The target is a Nif11 domain-containing protein from Bacteroidota, and the sequence used here may represent just one of its domains: MALGKAIRFIRQASFDKEFRKACYNVETKEELLQILDFNDAEFEDAFNMELVKCQTSEQADMIYQLKSWYHMI

The site spans helices and neighbouring loops. The starting binder is an antibody Fv with these chains: VH: QVQLVQSGAEVKKPGASVKVSCKAFGYTFTKSFIHWVRQAPGQGLEWVGWIRPASGKTNYAQKFQGRVTMTRDTSISTAYMELSRLRSDDTAVYYCARMELEPFYLDIWGQGTMVTVSS VL: DIQMTQSPSSVSASVGDRVTIACRASESIVSFLNWYQQRPGKAPQLLIYAASNLESGVPSRFSGSGSGTDFTLTINSLQPEDFATYYCQQNFDLTYTFGGGTKLEIK

A model of the two together, with the target as the first chain:
Amino acid sequence: MALGKAIRFIRQASFDKEFRKACYNVETKEELLQILDFNDAEFEDAFNMELVKCQTSEQADMIYQLKSWYHMI
Amino acid sequence: QVQLVQSGAEVKKPGASVKVSCKAFGYTFTKSFIHWVRQAPGQGLEWVGWIRPASGKTNYAQKFQGRVTMTRDTSISTAYMELSRLRSDDTAVYYCARMELEPFYLDIWGQGTMVTVSS
Amino acid sequence: DIQMTQSPSSVSASVGDRVTIACRASESIVSFLNWYQQRPGKAPQLLIYAASNLESGVPSRFSGSGSGTDFTLTINSLQPEDFATYYCQQNFDLTYTFGGGTKLEIK
């Protein structure tokens, strides 16, 4: 039941610059997921759900960048 | 002062390998990504791959899969790129570059390392 | 890997001219395109990020536009210091491929 956790993560990382920067500093994806408690499939589902909700291109660009970063760590 | 300092020029024969180093100064090495980009004489920029120093995770351009290995040593803030089975068309200047986040772009470039492959 | 095709490969122009450089992606990259300028003997420098945003310190005569697969860099009123090679680079997927470059020569 971690889809809700993935949705909340994407929302918080989208608007909270300090939280987002802290996420960028994690050493491994495993470290991040131990704290946030969701998997790759749940992240993808949450990303698609949050993308549909974006009202501006700036909002969409932010969550696209977050997705890219998530798959690079 | 933020900078990337690369190892010196190399001359290699076809079939050999080369390992180029890239030492980071003035920032926390594990908090960003290092890209490798090459430029053959008179030619354009060609992306080779990236490494994430924090985890050692890599991603390579398909053209270089199986011939390139990127590594790092976080204790000395140094990234490495090794290219094997060299051929004459690998002759190029090889750059390392730091990737800035928000936005994602290559902001600090090393001075480049000339690798010449000739018989 | 997403392929980036730049055109033209070179252009000759005079000071004061308007120059347009095109970049096409093999699949949609949304707006995740950077433009770099490389002067002879120098490392590349960022001009534009996210297709249309000027980097700090870049003259307003530079502009970028486009989304999806088709992108354009425009230099209005070309200056002598704009003699350089220009590269697009996508940063949408896990690869960071460059276009082939456009060499701008002062006529």
């Amino acid at each position: 039941m971690a889809l809700g956790k993935a949705i909340r993560f994407i929302r918080q990382a989208s608007f909270d610059k300090e939280f987002r920067k802290a996420c960028y500093n994690v050493e491994t994806k495993e470290e991040l997921l131990q704290i946030l408690d969701f998997n790759d499939a749940e992240f993808e589902d949450a990303f698609n759900m949050e993308l549909v909700k974006c009202q501006t291109s700036e909002q969409a660009d932010m969550i696209y960048q977050l997705k890219s970063w998530y798959h690079m760590i | 002062q933020v900078q990337l300092v690369q190892s010196g020029a190399e001359v290699k024969k076809p079939g050999a390998s080369v390992k180029v180093s890239c030492k980071a100064f003035g920032y926390t090495f594990t908090k960003s990504f290092i890209h490798w980009v090459r430029q053959a004489p008179g030619q354009g920029l060609e992306w080779v791959g990236w490494i994430r120093p924090a985890s050692g995770k890599t991603n390579y351009a398909q053209k270089f899969q199986g011939r390139v290995t990127m590594t790092r040593d976080t204790s000395i803030s140094t990234a490495y790129m090794e290219l094997s089975r060299l051929r004459s068309d690998d002759t190029a200047v090889y750059y390392c570059a730091r990737m800035e986040l928000e936005p994602f772009y290559l902001d600090i470039w090393g001075q480049g390392t000339m690798v010449t492959v000739s018989s | 890997d997403i392929q980036m095709t730049q055109s033209p490969s070179s252009v000759s122009a005079s000071v004061g001219d308007r120059v347009t450089i095109a970049c096409r992606a093999s699949e949609s990259i949304v707006s995740f395109l950077n433009w770099y300028q490389q002067r002879p003997g120098k490392a590349p420098q960022l001009l534009i990020y996210a297709a249309s945003n000027l980097e700090s310190g870049v003259p307003s005569r530079f502009s970028g536009s486009g989304s999806g697969t088709d992108f354009t860099l425009t230099i209005n009123s070309l200056q002598p210091e704009d003699f350089a090679t220009y590269y697009c680079q996508q940063n949408f997927d896990l690869t960071y491929t460059f276009g082939g470059g456009t060499k701008l020569e002062i006529k």

Residues are numbered sequentially along each chain; H: and L: mark the binder's heavy and light chains, and target residues have no prefix. One part of the site includes R20, Y24, N25 and the loop around E27. The other runs along a helix through D61, Y64, Q65, S68, W69, H71 and M72 to the terminal I73. All structures and outcomes here are computed rather than measured, so real binding may differ.

The first design makes the swap H:E102→L in CDR-H3, where the glutamate lies against R20 and Y24, forming a salt bridge with one and a hydrogen bond with the other. It is a far poorer predicted binder than the start and cannot be placed on the target with confidence. Leucine can make neither polar interaction, which probably accounts for the loss.

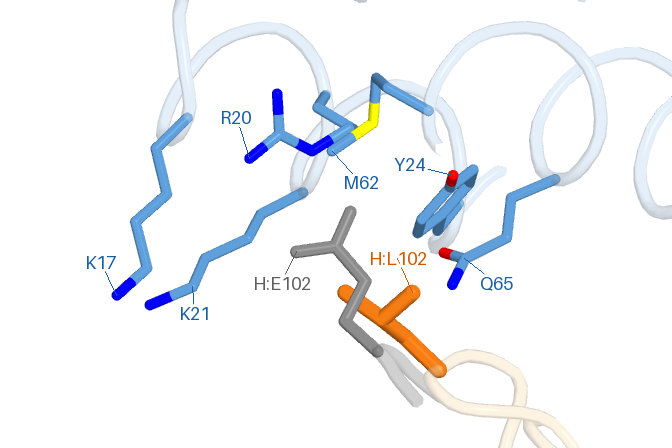
H:E102→L near R20 and Y24, with the old side chain gray, the new one orange and target residues blue. Dashes in these pictures mark polar contacts in a single prediction; only those that persist from model to model count as bonds in the text.

The next design combines H:L101→T, H:P103→M, L:V30→I and L:F92→Y. Originally H:L101 rests on Y24, H:P103 grazes Q65, and both light-chain residues meet Y64. Predicted binding is much poorer than at the start. With no reliable pose to inspect, the damage cannot be assigned to any one swap.

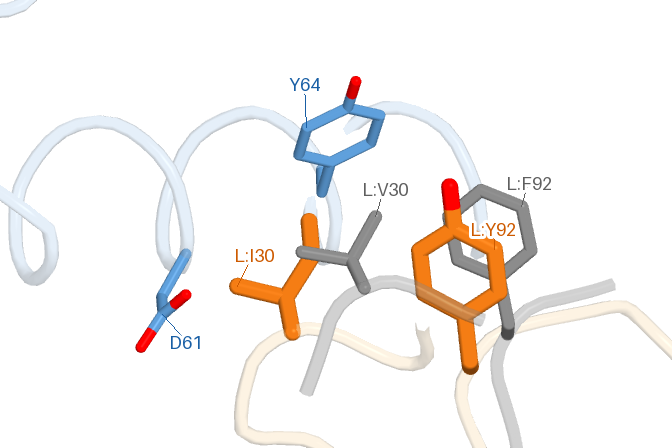
L:V30→I and L:F92→Y beside target D61 and Y64.

Again from the start, a design brings together H:K57→F, H:E102→M, L:F92→Y and L:Y96→W. H:K57 hydrogen-bonds to the H71 backbone and, like L:Y96, touches M72; H:E102 engages R20 and Y24, and L:F92 meets Y64. The result is a far poorer predicted binder. Its placement is uncertain, and although losing the glutamate is a plausible cause, the other swaps may contribute.

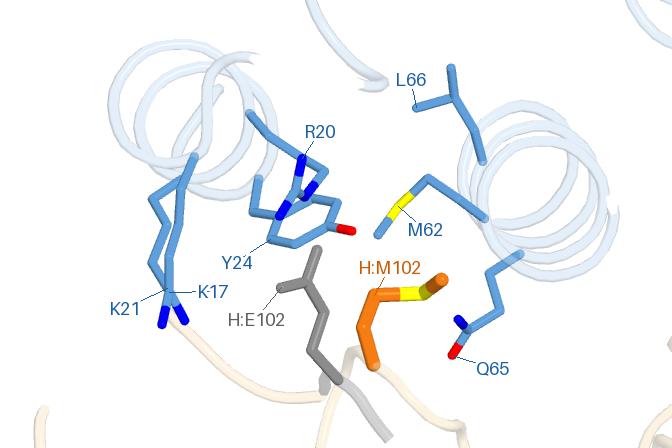
H:E102→M, overlaid on the earlier design's pose, near target R20, Y24 and Q65.

H:W50→I, H:P103→A, L:F92→M and L:L94→V replace side chains that touch M72, Q65 (lightly), Y64 and H71, respectively. This too is a much poorer predicted binder than the start, with no dependable pose. Every replacement is smaller, so the surfaces may fit less snugly, though the individual effects cannot be separated.

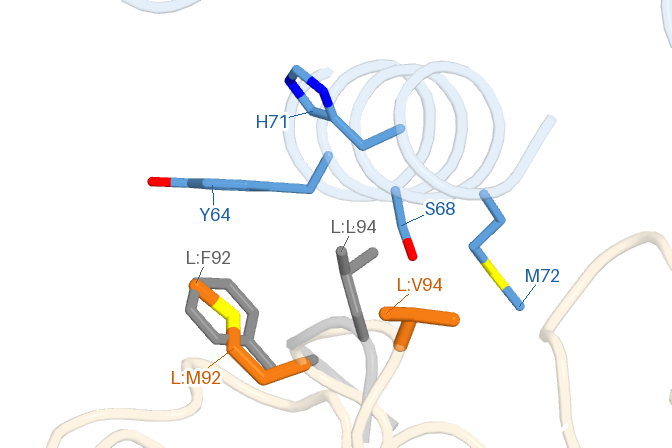
L:L94→V and L:F92→M, laid onto the earlier pose, with target Y64, S68, H71 and M72.

H:P103→L alone changes the CDR-H3 proline that only brushes Q65. Predicted binding falls far below that of the start, and no convincing complex emerges. So slight a contact does not explain the loss. Proline restricts the backbone, and it may hold its neighbours H:E102 and H:F104 in position.

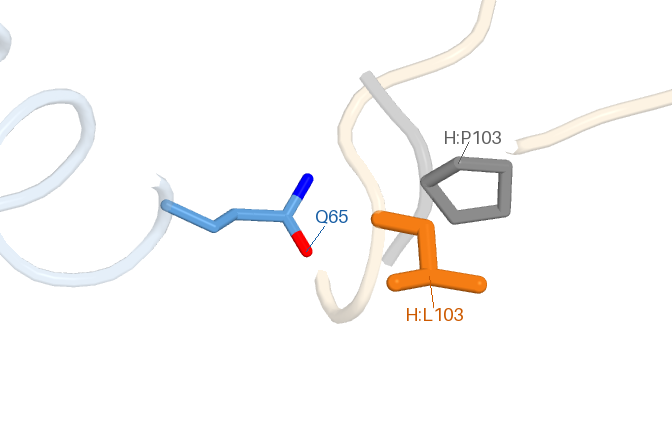
H:P103→L next to target Q65.

Another design introduces H:R52→F, H:K57→W, H:L101→Y and L:Y96→F. H:R52 hydrogen-bonds to the backbone of V26 and E27, and H:K57 to that of H71, while H:L101 meets Y24 and L:Y96 meets M72. It is a far poorer predicted binder, leaving the start as the best design so far. The pose is unresolved, so lost backbone bonds and added bulk remain only possible causes.

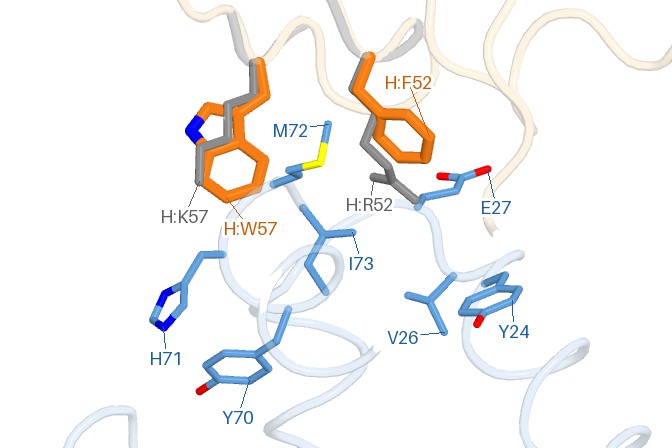
H:K57→W and H:R52→F, superimposed on the earlier pose, near target V26, E27 and H71 to I73.

In CDR-L1, L:F32→L replaces a ring lying across D61, Y64 and Q65. The design is a better predicted binder, and the swap is carried forward. Leucine retains D61 and Q65, while the contacts of H:K31 with N25 and H:M99 with M72 disappear. These changes do not explain the gain, although a smaller side chain may sit more comfortably against the helix.

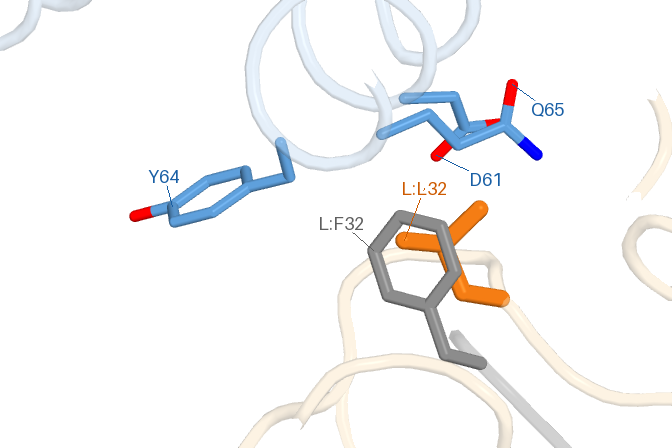
L:F32→L against target D61, Y64 and Q65.

On that background, H:F33→T changes a CDR-H1 residue in contact with M72. Predicted binding improves, making this the best design so far. Threonine still reaches M72, as H:R52 now does, and E27 gains a hydrogen bond from H:T30 and a contact with H:K31, although H:E102 loses its hydrogen bond to Y24. Removing the ring may let CDR-H1 settle closer to the target loop.

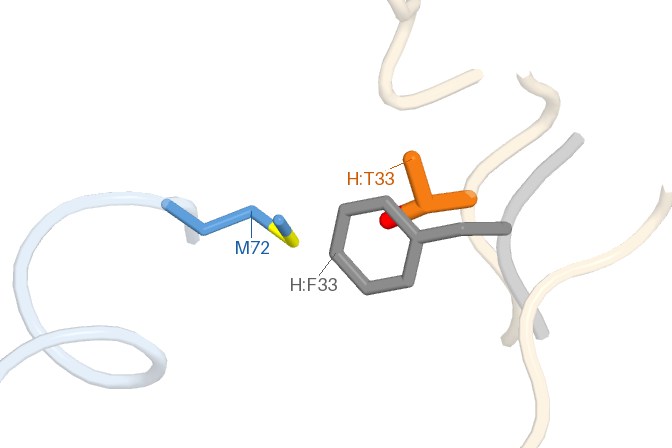
H:F33→T beside target M72.

The following design revisits both positions with H:T33→H and L:L32→F, adding L:F92→M and L:D93→G. Beforehand, H:T33 touches M72, L:L32 meets D61 and Y64, L:F92 rests on Y64, and L:D93 skims S68. It proves a far poorer predicted binder than the best design so far. Histidine hydrogen-bonds to Y24 and the M72 backbone, and the L:M92 backbone bonds to S68, but H:T30 and H:K31 lose E27. Restoring bulk at positions where smaller residues helped may outweigh the new bonds, though no swap is isolated.

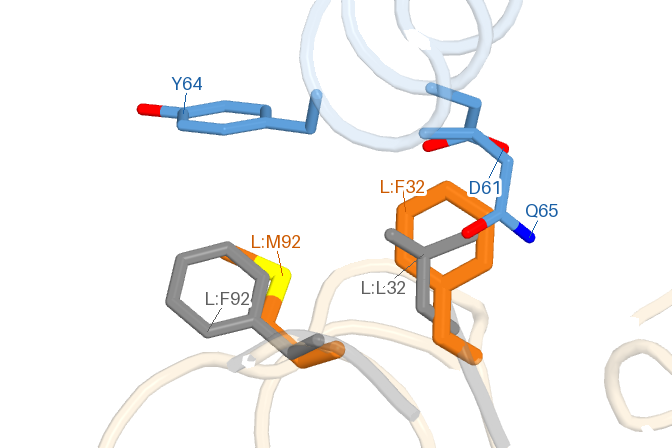
L:L32→F and L:F92→M with target D61, Y64 and Q65.

H:K57→M removes a positive charge in CDR-H2 that sits near the similarly charged K29 and bonds to the H71 backbone. The outcome is a poorer predicted binder. Methionine makes only glancing contact with H71, M72 and I73, suggesting that the hydrogen bond is worth more than any relief from repulsion.

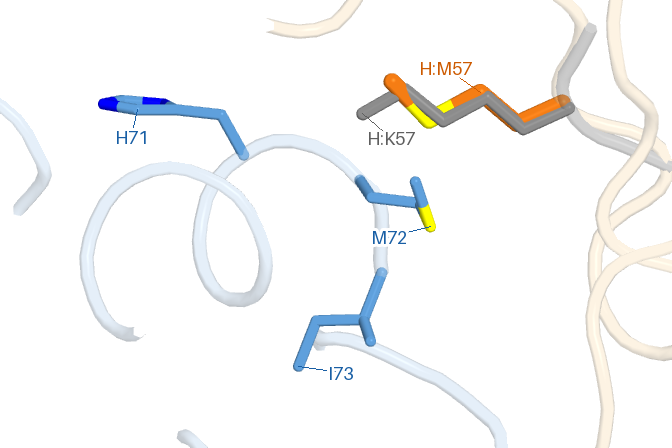
H:K57→M near target H71, M72 and I73.

In the same loop, H:R52→Y replaces the arginine that bonds to the V26 and E27 backbone and leans on M72. This is a much poorer predicted binder than the best design so far. Tyrosine reaches only I73, and contacts from CDR-H3 rearrange. The likely cost is the lost hold on the target loop, which tyrosine does not replace in this setting.

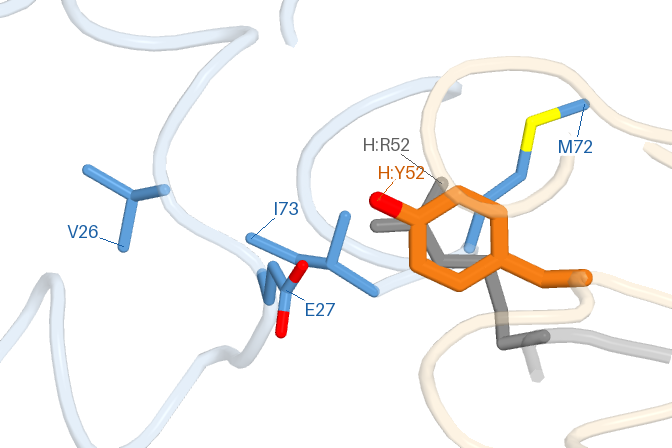
H:R52→Y among target V26, E27, M72 and I73.

L:V30→L lengthens a CDR-L1 side chain that touches Y64. Predicted binding is essentially unchanged, and valine is kept. Leucine reaches D61 as well as Y64, so there seems to be room here but little reward for filling it.

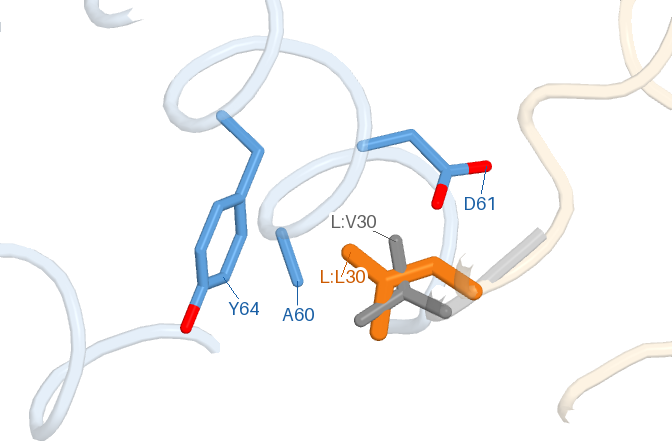
L:V30→L beside target A60, D61 and Y64.

Next come H:L101→F, H:F104→I, L:D93→E and L:L94→I. H:L101 meets Y24, and H:F104 spans Y24, Q65 and W69; L:D93 grazes S68, while L:L94 contacts S68, H71 and M72. Together the swaps give a poorer predicted binder. H:F101 extends to W69 and M72, and L:I94 keeps the same partners, but H:I104 retains only Q65 and L:E93 finds no lasting contact. Reduced coverage at H:104 is a plausible cause, though it is not tested alone.

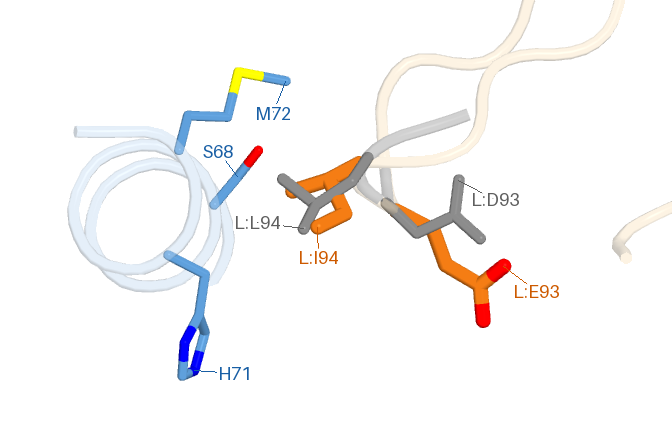
L:L94→I and L:D93→E near target S68, H71 and M72.

H:K57→D reverses the charge near K29, replacing the lysine that bonds to the H71 backbone. Compared with the best design so far, it is a poorer predicted binder. Aspartate scarcely reaches I73 and forms no salt bridge with K29, and H:R52 loses its bond to V26. As with methionine, the side chain cannot donate a hydrogen bond to H71, which probably matters more than charge matching.

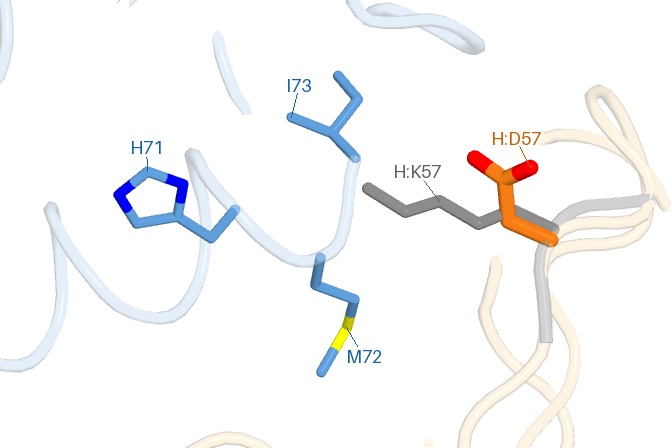
H:K57→D with target H71, M72 and I73.

Still building on L:L32 and H:T33, a design combines H:R52→Y, H:A54→G, H:L101→F and L:Y96→F. The arginine bonds to the V26 and E27 backbone, while the other old residues touch E27, Y24 and M72, respectively. This is a better predicted binder, and all four swaps are retained.

H:Y52 now hydrogen-bonds to the E27 backbone and lies against E27, M72 and I73, with H:G54 just brushing E27 and T28. H:F101 spreads over Y24, W69, M72 and I73, L:F96 keeps M72, and H:K31 gains hydrogen bonds to N25. Since H:R52→Y alone is strongly unfavourable, its effect evidently depends on its companions. Glycine may make room for the tyrosine, and H:F101 may add hydrophobic burial, but neither can be credited separately.

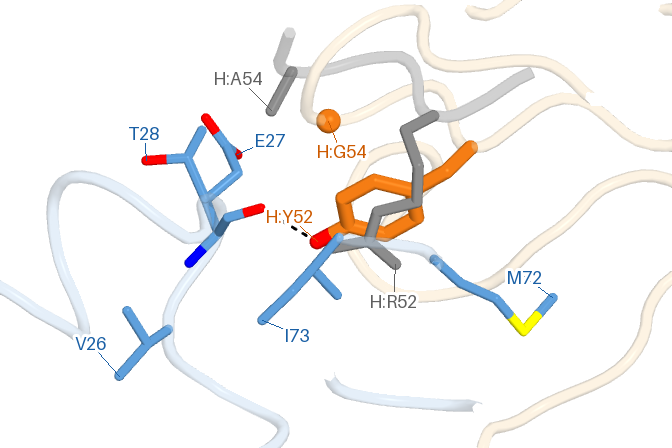
H:R52→Y and H:A54→G near target V26, E27, T28, M72 and I73.

From this new base, a design makes H:K31→F, H:Y52→F, H:E102→Y and H:F104→H. The first three old residues form polar bonds with N25, the E27 backbone, and R20 and Y24, respectively; H:F104 contacts Q65, S68 and M72. Predicted binding is far poorer. Both new phenylalanines touch the target without hydrogen bonding, H:Y102 turns to M62 and Q65, and H:H104 meets Q65, S68 and W69. New backbone bonds to Q65 and E27 apparently fail to offset the lost salt bridge and side-chain hydrogen bonds, although each swap's share is unknown.

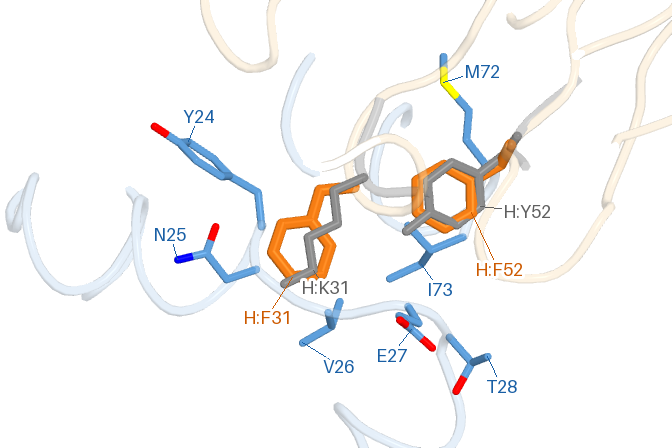
H:Y52→F and H:K31→F beside target N25, V26, E27, M72 and I73.

The best design overall therefore carries H:F33→T, H:R52→Y, H:A54→G, H:L101→F, L:F32→L and L:Y96→F. It is a far better predicted binder than the start, with a confidently modelled interface. Its chains are: VH: QVQLVQSGAEVKKPGASVKVSCKAFGYTFTKSTIHWVRQAPGQGLEWVGWIYPGSGKTNYAQKFQGRVTMTRDTSISTAYMELSRLRSDDTAVYYCARMEFEPFYLDIWGQGTMVTVSS VL: DIQMTQSPSSVSASVGDRVTIACRASESIVSLLNWYQQRPGKAPQLLIYAASNLESGVPSRFSGSGSGTDFTLTINSLQPEDFATYYCQQNFDLTFTFGGGTKLEIK

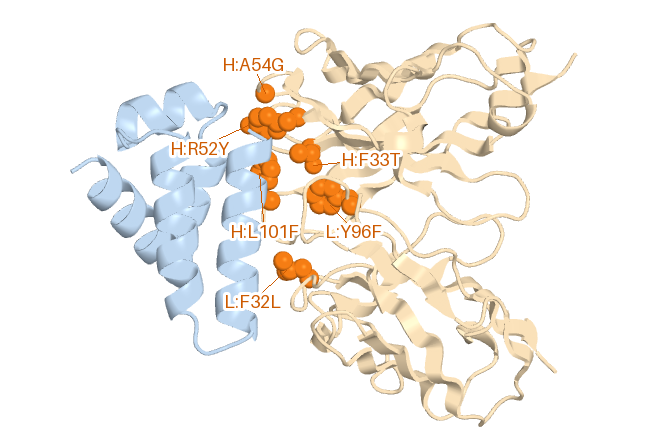
The final complex, with the target pale blue, the binder pale orange and side chains that differ from the start as orange spheres.

Against this target, the predictions favour a hydrophobic centre flanked by specific polar bonds. M72 is the focus, surrounded by H:T33, L:L94 and the aromatic rings of H:W50, H:Y52, H:F101, H:F104 and L:F96, while L:V30 and L:F92 cover Y64. Around that centre, they favour glutamate at H:102 to pair with R20, and lysine at H:57 to reach the H71 backbone despite nearby K29. Hydrogen bonds from H:T30, H:K31 and H:Y52 hold N25 and E27, and L:S31 engages D61.

Modest side chains are preferred at H:33 and L:32, where threonine and leucine each outperform phenylalanine, and proline is best retained at H:103. Tyrosine at H:52 is favoured only in the combination with H:G54, H:F101 and L:F96; otherwise arginine is the safer choice. The predictions argue against trading the polar anchors for hydrophobic bulk, and against assuming that a residue with little target contact is free to change.